The binder covered a mixed surface on a Porphyromonas 4'-phosphopantetheinyl transferase domain-containing protein. Helices supplied several arginines, some glutamates and a set of aromatic and aliphatic side chains, while strand and loop residues completed the site. Nothing was measured in a lab: every structure and every effect was a computed prediction.

Target sequence: MQLIPIEIPGILVGRFEKGSDNKREDERQRISLLLRRVFPHDTPQIGHLPSGKPILDSAHNISISHTGSYGAIYVTPSSLIPGIDIEMLSDRALRVAPRFMNEQEYEWLMSADEARRRLLATIIWSAKETAYKIFNPSDASLKRFDAALPFELPSENTLFSFELIYSDSCTGDILIPVQALCTGEFILTCACHCSHSR

Starting minibinder, 81 residues: MEIKDLSKEELQILINHVIMLQANGRVGDIDDLNISPDMREALKNFIAEHEGEYAYLGDEDDIIEAVFEKFLEEGEALLAQ

In silico complex, binder last:
């Protein structure tokens, strides 16, 4: 396991060697190794809510993501709800962008040059997946999250931030600061939200 | 149970879950979805009905991804009726 340095407290990202032919067991073992680095003495057990959302049997919350040879966790105090997403750079998000982007986001995406569209689509998708893990809207719609546009992309390997807006009929709009990192190989997004809004 | 038998609300929720699986490339995670038994059966039946059409792709994940694209096209068309 090679740890990737991320300058955000509670986040661990690891690169792992190819495992067995059992992808689910490999992913579980990778996440357990990361969690043991956070809690070396009393490593909590990972459970799941009926929705599939991971939970810890401790006074902490967790978000989990894995892609290719990478695993990522975000561990917070119980006062915060974390979200994290790690994606390999690919054309997948760009190909399906109309299904998760609103009209303004898609117009912004298509106004960018072709070399940047793939990256921007993956960042926005990853950010919405991160927010979905925090807020878990009942209709499972990523279109409940709107990116605040435009935002700037720095050079590779530099943390940056932008905002999503979550539209909720009961509470009104919620602003979600998202932190992101783009490398030559993966995209990482993360966010957290207060468990108690009062 | 087939996708045309689902209510429009159920079909929309199922579509939203499939979009997430397609976008993240985790096409094998159908049993992990938080969906009703009827929605899961409809999706599994759709895959079983159509996967043979894409067998030429060879790779199982490529086949299921192609089936998901067909599912989304047909599901969105049903919602528009």

The binder's helix 1 lay against target residues D139 to L142, W125 and Y132. The loop after it reached target H66, R24 and S51, and glutamates on helix 3 paired with target R95 and R99. Each mutant was made from the incumbent, the best design up to that point.

## Mutant 1: M20I/L72R

M20I/L72R had a large negative predicted effect. The binder's M20 had rested against target Y132 and L142, and its L72 against target R99, but the mutant could not be placed reliably. A shorter, branched isoleucine may have lacked the reach, or the new arginine may have repelled R99.

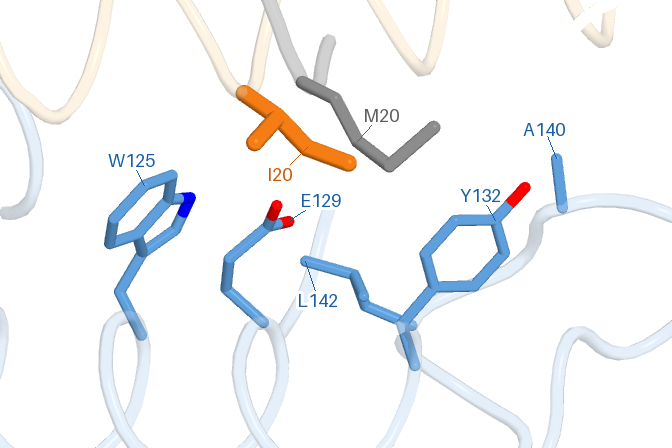
M20I among target W125, Y132 and L142, with the old side chain in gray, the new one in orange and target residues in blue. In every panel, a dashed line is a polar contact in that particular model; only those that persist from model to model count as bonds in the text.

## Mutant 2: Q22R/D29L

Predicted binding was far weaker with Q22R/D29L, and no trustworthy complex emerged. The binder's Q22 had grazed target R92, V96 and R99, so an arginine there probably met unfriendly positive charge. Leucine also could not replace the salt bridge from binder D29 to target R24.

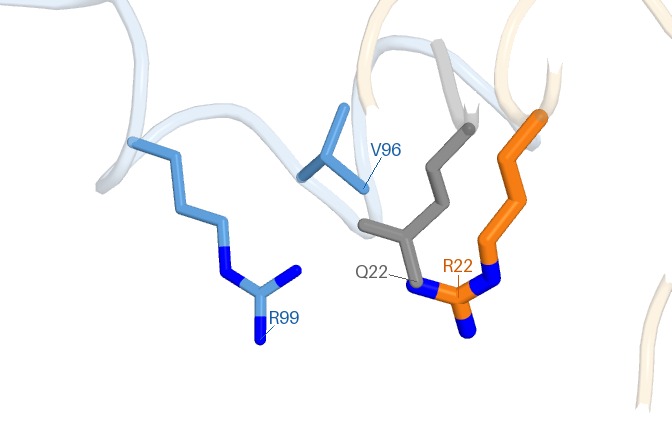
Q22R beside target V96 and R99.

## Mutant 3: N16M/N24M

N16M/N24M weakened predicted binding sharply. The binder's N16 had hydrogen-bonded to the backbone of target D139 and nestled against A140 and S141, whereas its N24 made only glancing contacts. Methionine lacks the amide for that bond, making N16M the likelier cause, though there was no dependable pose to inspect.

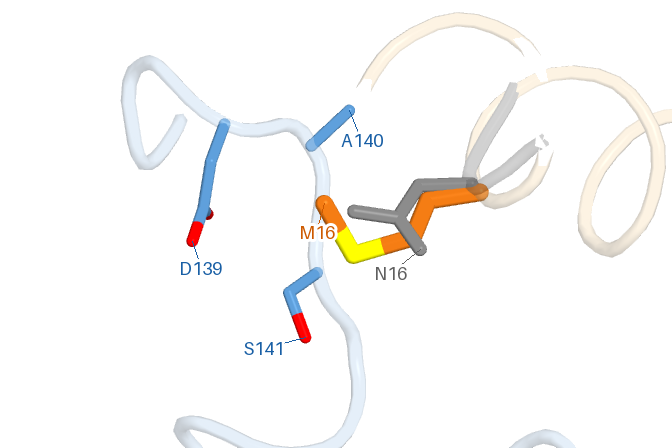
N16M, laid onto the incumbent's pose, with target D139, A140 and S141.

## Mutant 4: N24S/R26M

With N24S/R26M, predicted binding was essentially unchanged, and the starting design stayed. In the binder's loop, R26 had hydrogen-bonded to the backbone and side chain of target H66, which methionine merely brushed. The new S24 just reached target W125. Either the bonds to H66 were worth little, or the serine offset their loss.

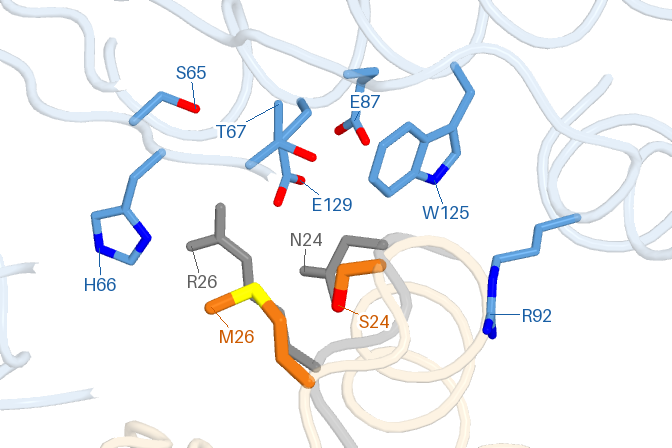
N24S and R26M with target H66, E87, R92, W125 and E129.

## Mutant 5: I19R/D29E

The predicted effect of I19R/D29E was strongly negative, and the binder's position became uncertain. Its I19 had leaned on target R99, so the swap would have set arginine against arginine. That seemed more damaging than D29E, which kept the charge that had paired with target R24.

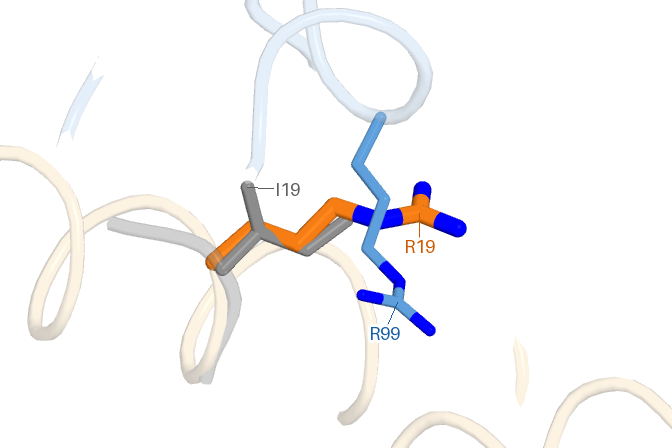
I19R, superimposed on the incumbent's pose, next to target R99.

## Mutant 6: H17L/E76I

H17L/E76I gave much weaker predicted binding and no convincing pose. The binder's H17 had touched target A140, and its E76 had lain along target R99 and formed a salt bridge with it. Losing that charge pair was a plausible cause, but the leucine could also have contributed.

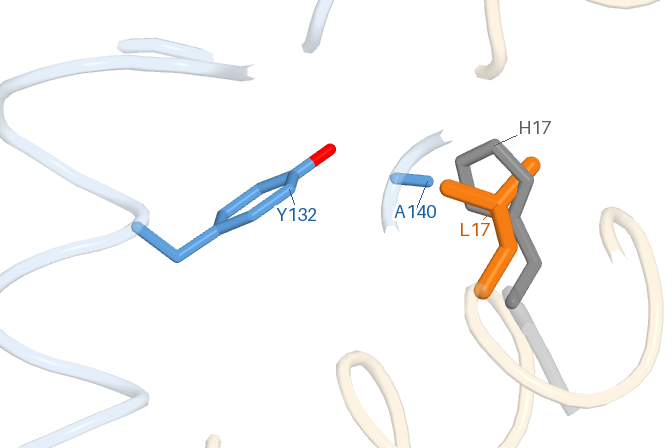
H17L near target Y132 and A140.

## Mutant 7: N24T/D29K

The predicted effect of N24T/D29K was neutral, and neither swap was kept. The binder's T24 only skimmed target E87, W125 and E129. Reversing the charge at binder position 29 traded the salt bridge with target R24 for a faint touch on H66. That bridge therefore looked dispensable, pointing to Q22R and I19R as the more harmful swaps in mutants 2 and 5.

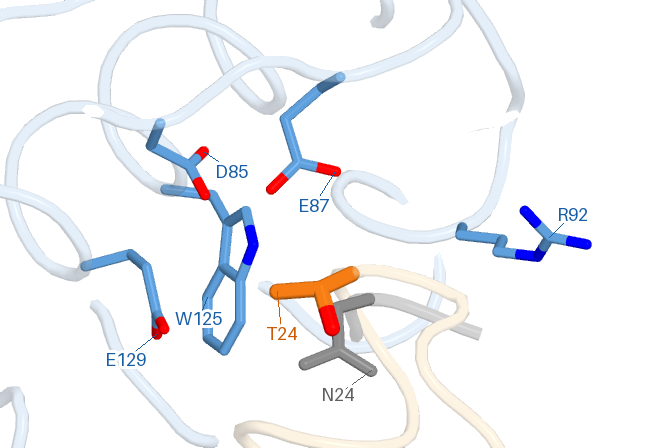
N24T surrounded by target E87, R92, W125 and E129.

## Mutant 8: I19V/N24S

I19V/N24S made predicted binding stronger, and this mutant became the incumbent. The binder's V19 still lay against target R99, and its S24 remained in light contact with target E87, R92 and W125. Both swaps trimmed a side chain while keeping its character, but the contacts changed too little to explain the gain.

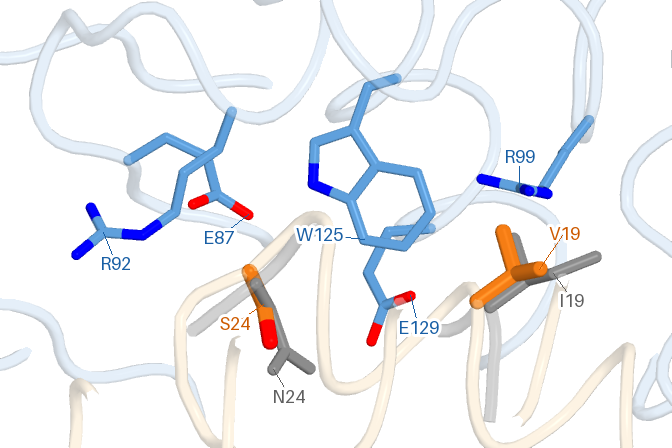
I19V and N24S with target E87, R92, R99, W125 and E129.

## Mutant 9: N16M/M20V

Against the new incumbent, N16M/M20V had a heavily negative predicted effect, with no reliable placement. The binder again lost the amide that bonded to the backbone of target D139. Valine was also probably too short to stand in for M20 against target W125, Y132 and L142.

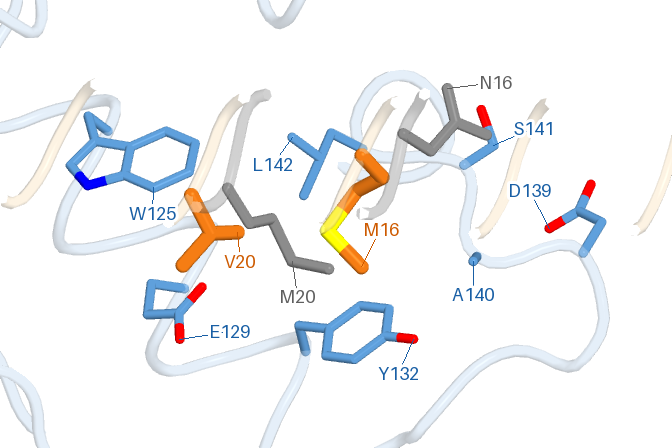
N16M and M20V facing target W125, Y132 and D139 to L142.

## Mutant 10: I13Y/S24E

Predicted binding came out weaker for I13Y/S24E. The binder's Y13 kept the contact with target D139 and added A140, which binder M20 now touched too. Its E24 pressed on target W125, but brought a negative charge close to target E87 and E129. That repulsion likely outweighed the extra packing.

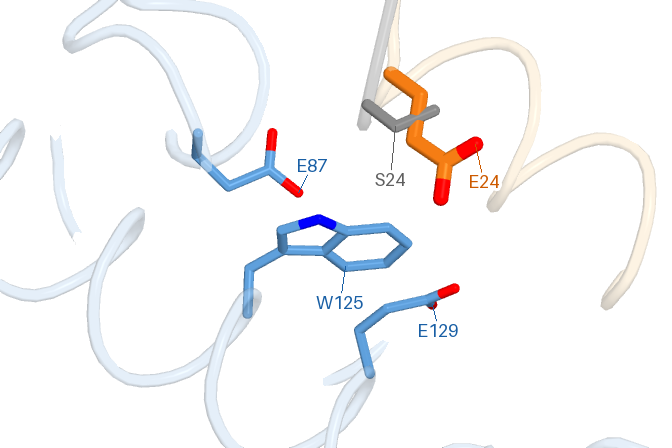
S24E alongside target E87, W125 and E129.

## Mutant 11: M20R/E69Y

M20R/E69Y had a positive predicted effect, and both swaps were carried forward. Like the methionine, binder R20 lay against target Y132 and L142, and it added a salt bridge to target E129. A long aliphatic stem with a charged tip seemed to suit this hydrophobic patch with an acid beside it.

At binder position 69, tyrosine gave up the salt bridge to target R99 to rest on target R95 and hydrogen-bond with it. Elsewhere, binder R26 and D29 gained salt bridges to target E27 and R24, respectively, while binder Q22 lost its packing on target V96 and binder E65 its bridge to R95. The gain could not be assigned to either swap alone.

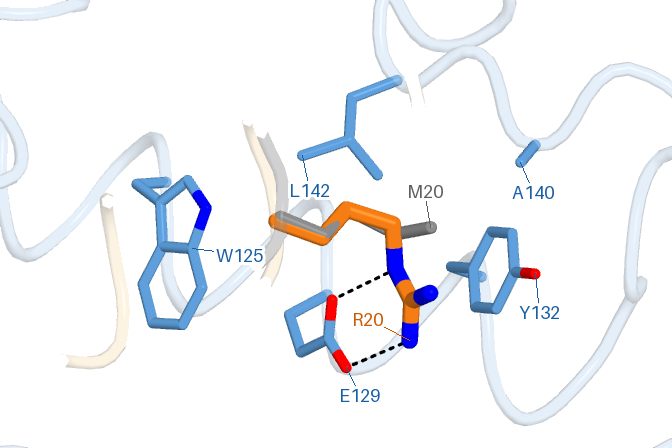
M20R amid target W125, E129, Y132 and L142.

## Mutant 12: I13L/A23V

I13L/A23V left predicted binding far weaker. The binder's L13 touched target D139 as isoleucine had, and its V23 reached target A93 as well as W125. Meanwhile binder V19 picked up W125, and binder R20 came away from target L142. Extra bulk at position 23 may have nudged helix 1 out of its seat.

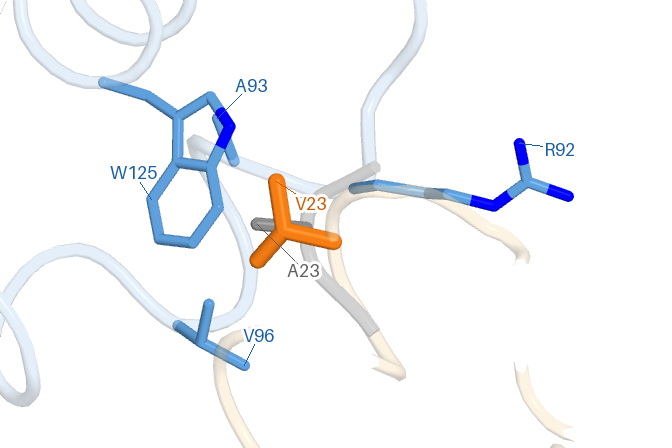
A23V with target R92, A93, V96 and W125.

## Mutant 13: I13K/L72Q

For I13K/L72Q, the predicted effect was negative. Both binder positions kept their packing partners, with K13 adding a hydrogen bond to the backbone of target S138 and Q72 one to target R99. Binder Q22 also regained target V96. These contacts did not account for the decline, although exposed hydrogen bonds compete with water and may not repay the loss of hydrophobic side chains.

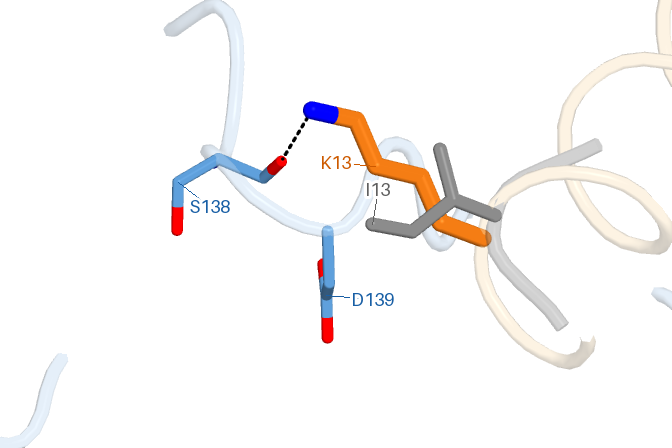
I13K beside target S138 and D139.

## Mutant 14: R20G/E76I

Much weaker predicted binding followed R20G/E76I, and no credible complex formed. Glycine removed the binder side chain that had engaged target E129, Y132 and L142, and it tends to destabilize helices. Isoleucine again eliminated a salt bridge to target R99. Either loss might have sufficed.

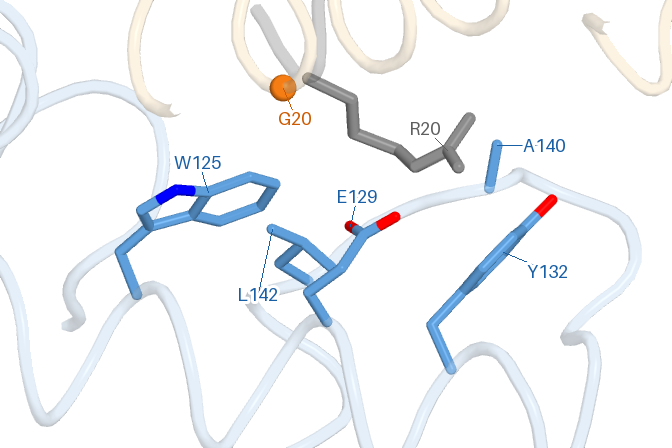
R20G opposite target W125, E129, Y132 and L142.

## Mutant 15: Q22L/E73D

Q22L/E73D strengthened predicted binding, and both swaps were kept. The binder's L22 settled onto target V96, which glutamine had only grazed, giving a natural hydrophobic match. Its D73 formed a salt bridge with target R99, where the longer glutamate had hardly made contact. Binder E65 also recovered its bridge to target R95, and binder Y69 gained contact with V96. Either swap, or both, could have been responsible.

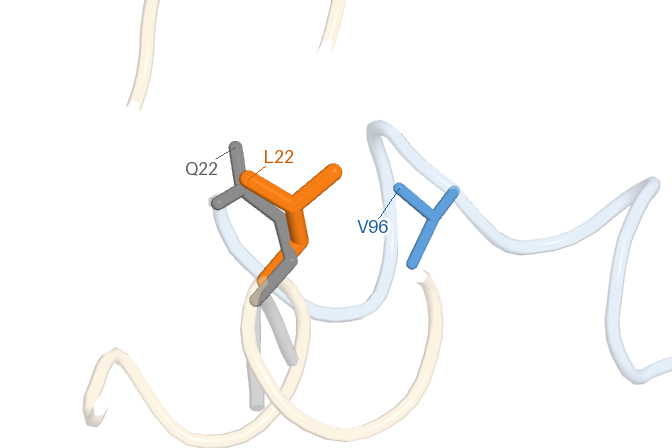
Q22L next to target V96.

## The final design

The best design was mutant 15, carrying I19V/R20/L22 on helix 1 among its changes; relative to the start, the full set was I19V/M20R/Q22L/N24S/E69Y/E73D. Its interface was confidently modelled, and its predicted binding was far stronger than that of the starting design.

Final sequence: MEIKDLSKEELQILINHVVRLLASGRVGDIDDLNISPDMREALKNFIAEHEGEYAYLGDEDDIIEAVFYKFLDEGEALLAQ

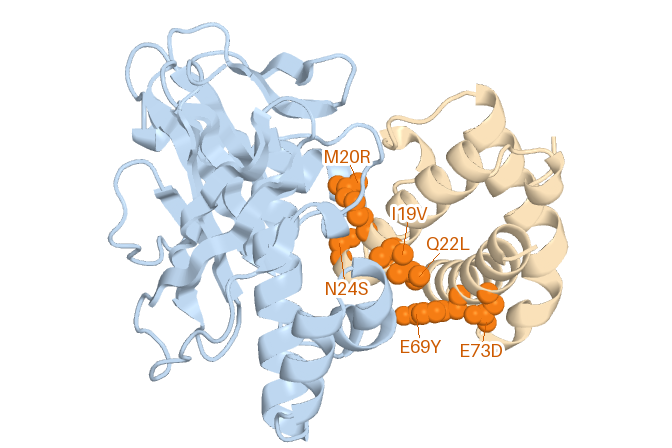
The whole final complex, with the target in pale blue, the binder in pale orange and side chains that differ from the start as orange spheres.

## What this target wanted

Because swaps came in pairs, preferences at single positions remained inferences. On binder helix 1, the predictions favored asparagine at 16 for the backbone of target D139, and a long side chain at 20, especially an arginine that could lie on target W125, Y132 and L142 while pairing with E129. They also favored aliphatic residues at 13, 19 and 22, with the latter two against target V96, and small residues at 23 and 24 near target W125.

On binder helix 3, they favored acids at 65, 73 and 76 for target R95 and R99, supported by tyrosine at 69 and leucine at 72. Binder loop positions 26 and 29 appeared more forgiving. The things to avoid in the binder were arginine at 19, 22 or 72 near target R99, an acid at 24, a short side chain at 20, extra bulk at 23, and hydrophobic replacements for N16 or E76.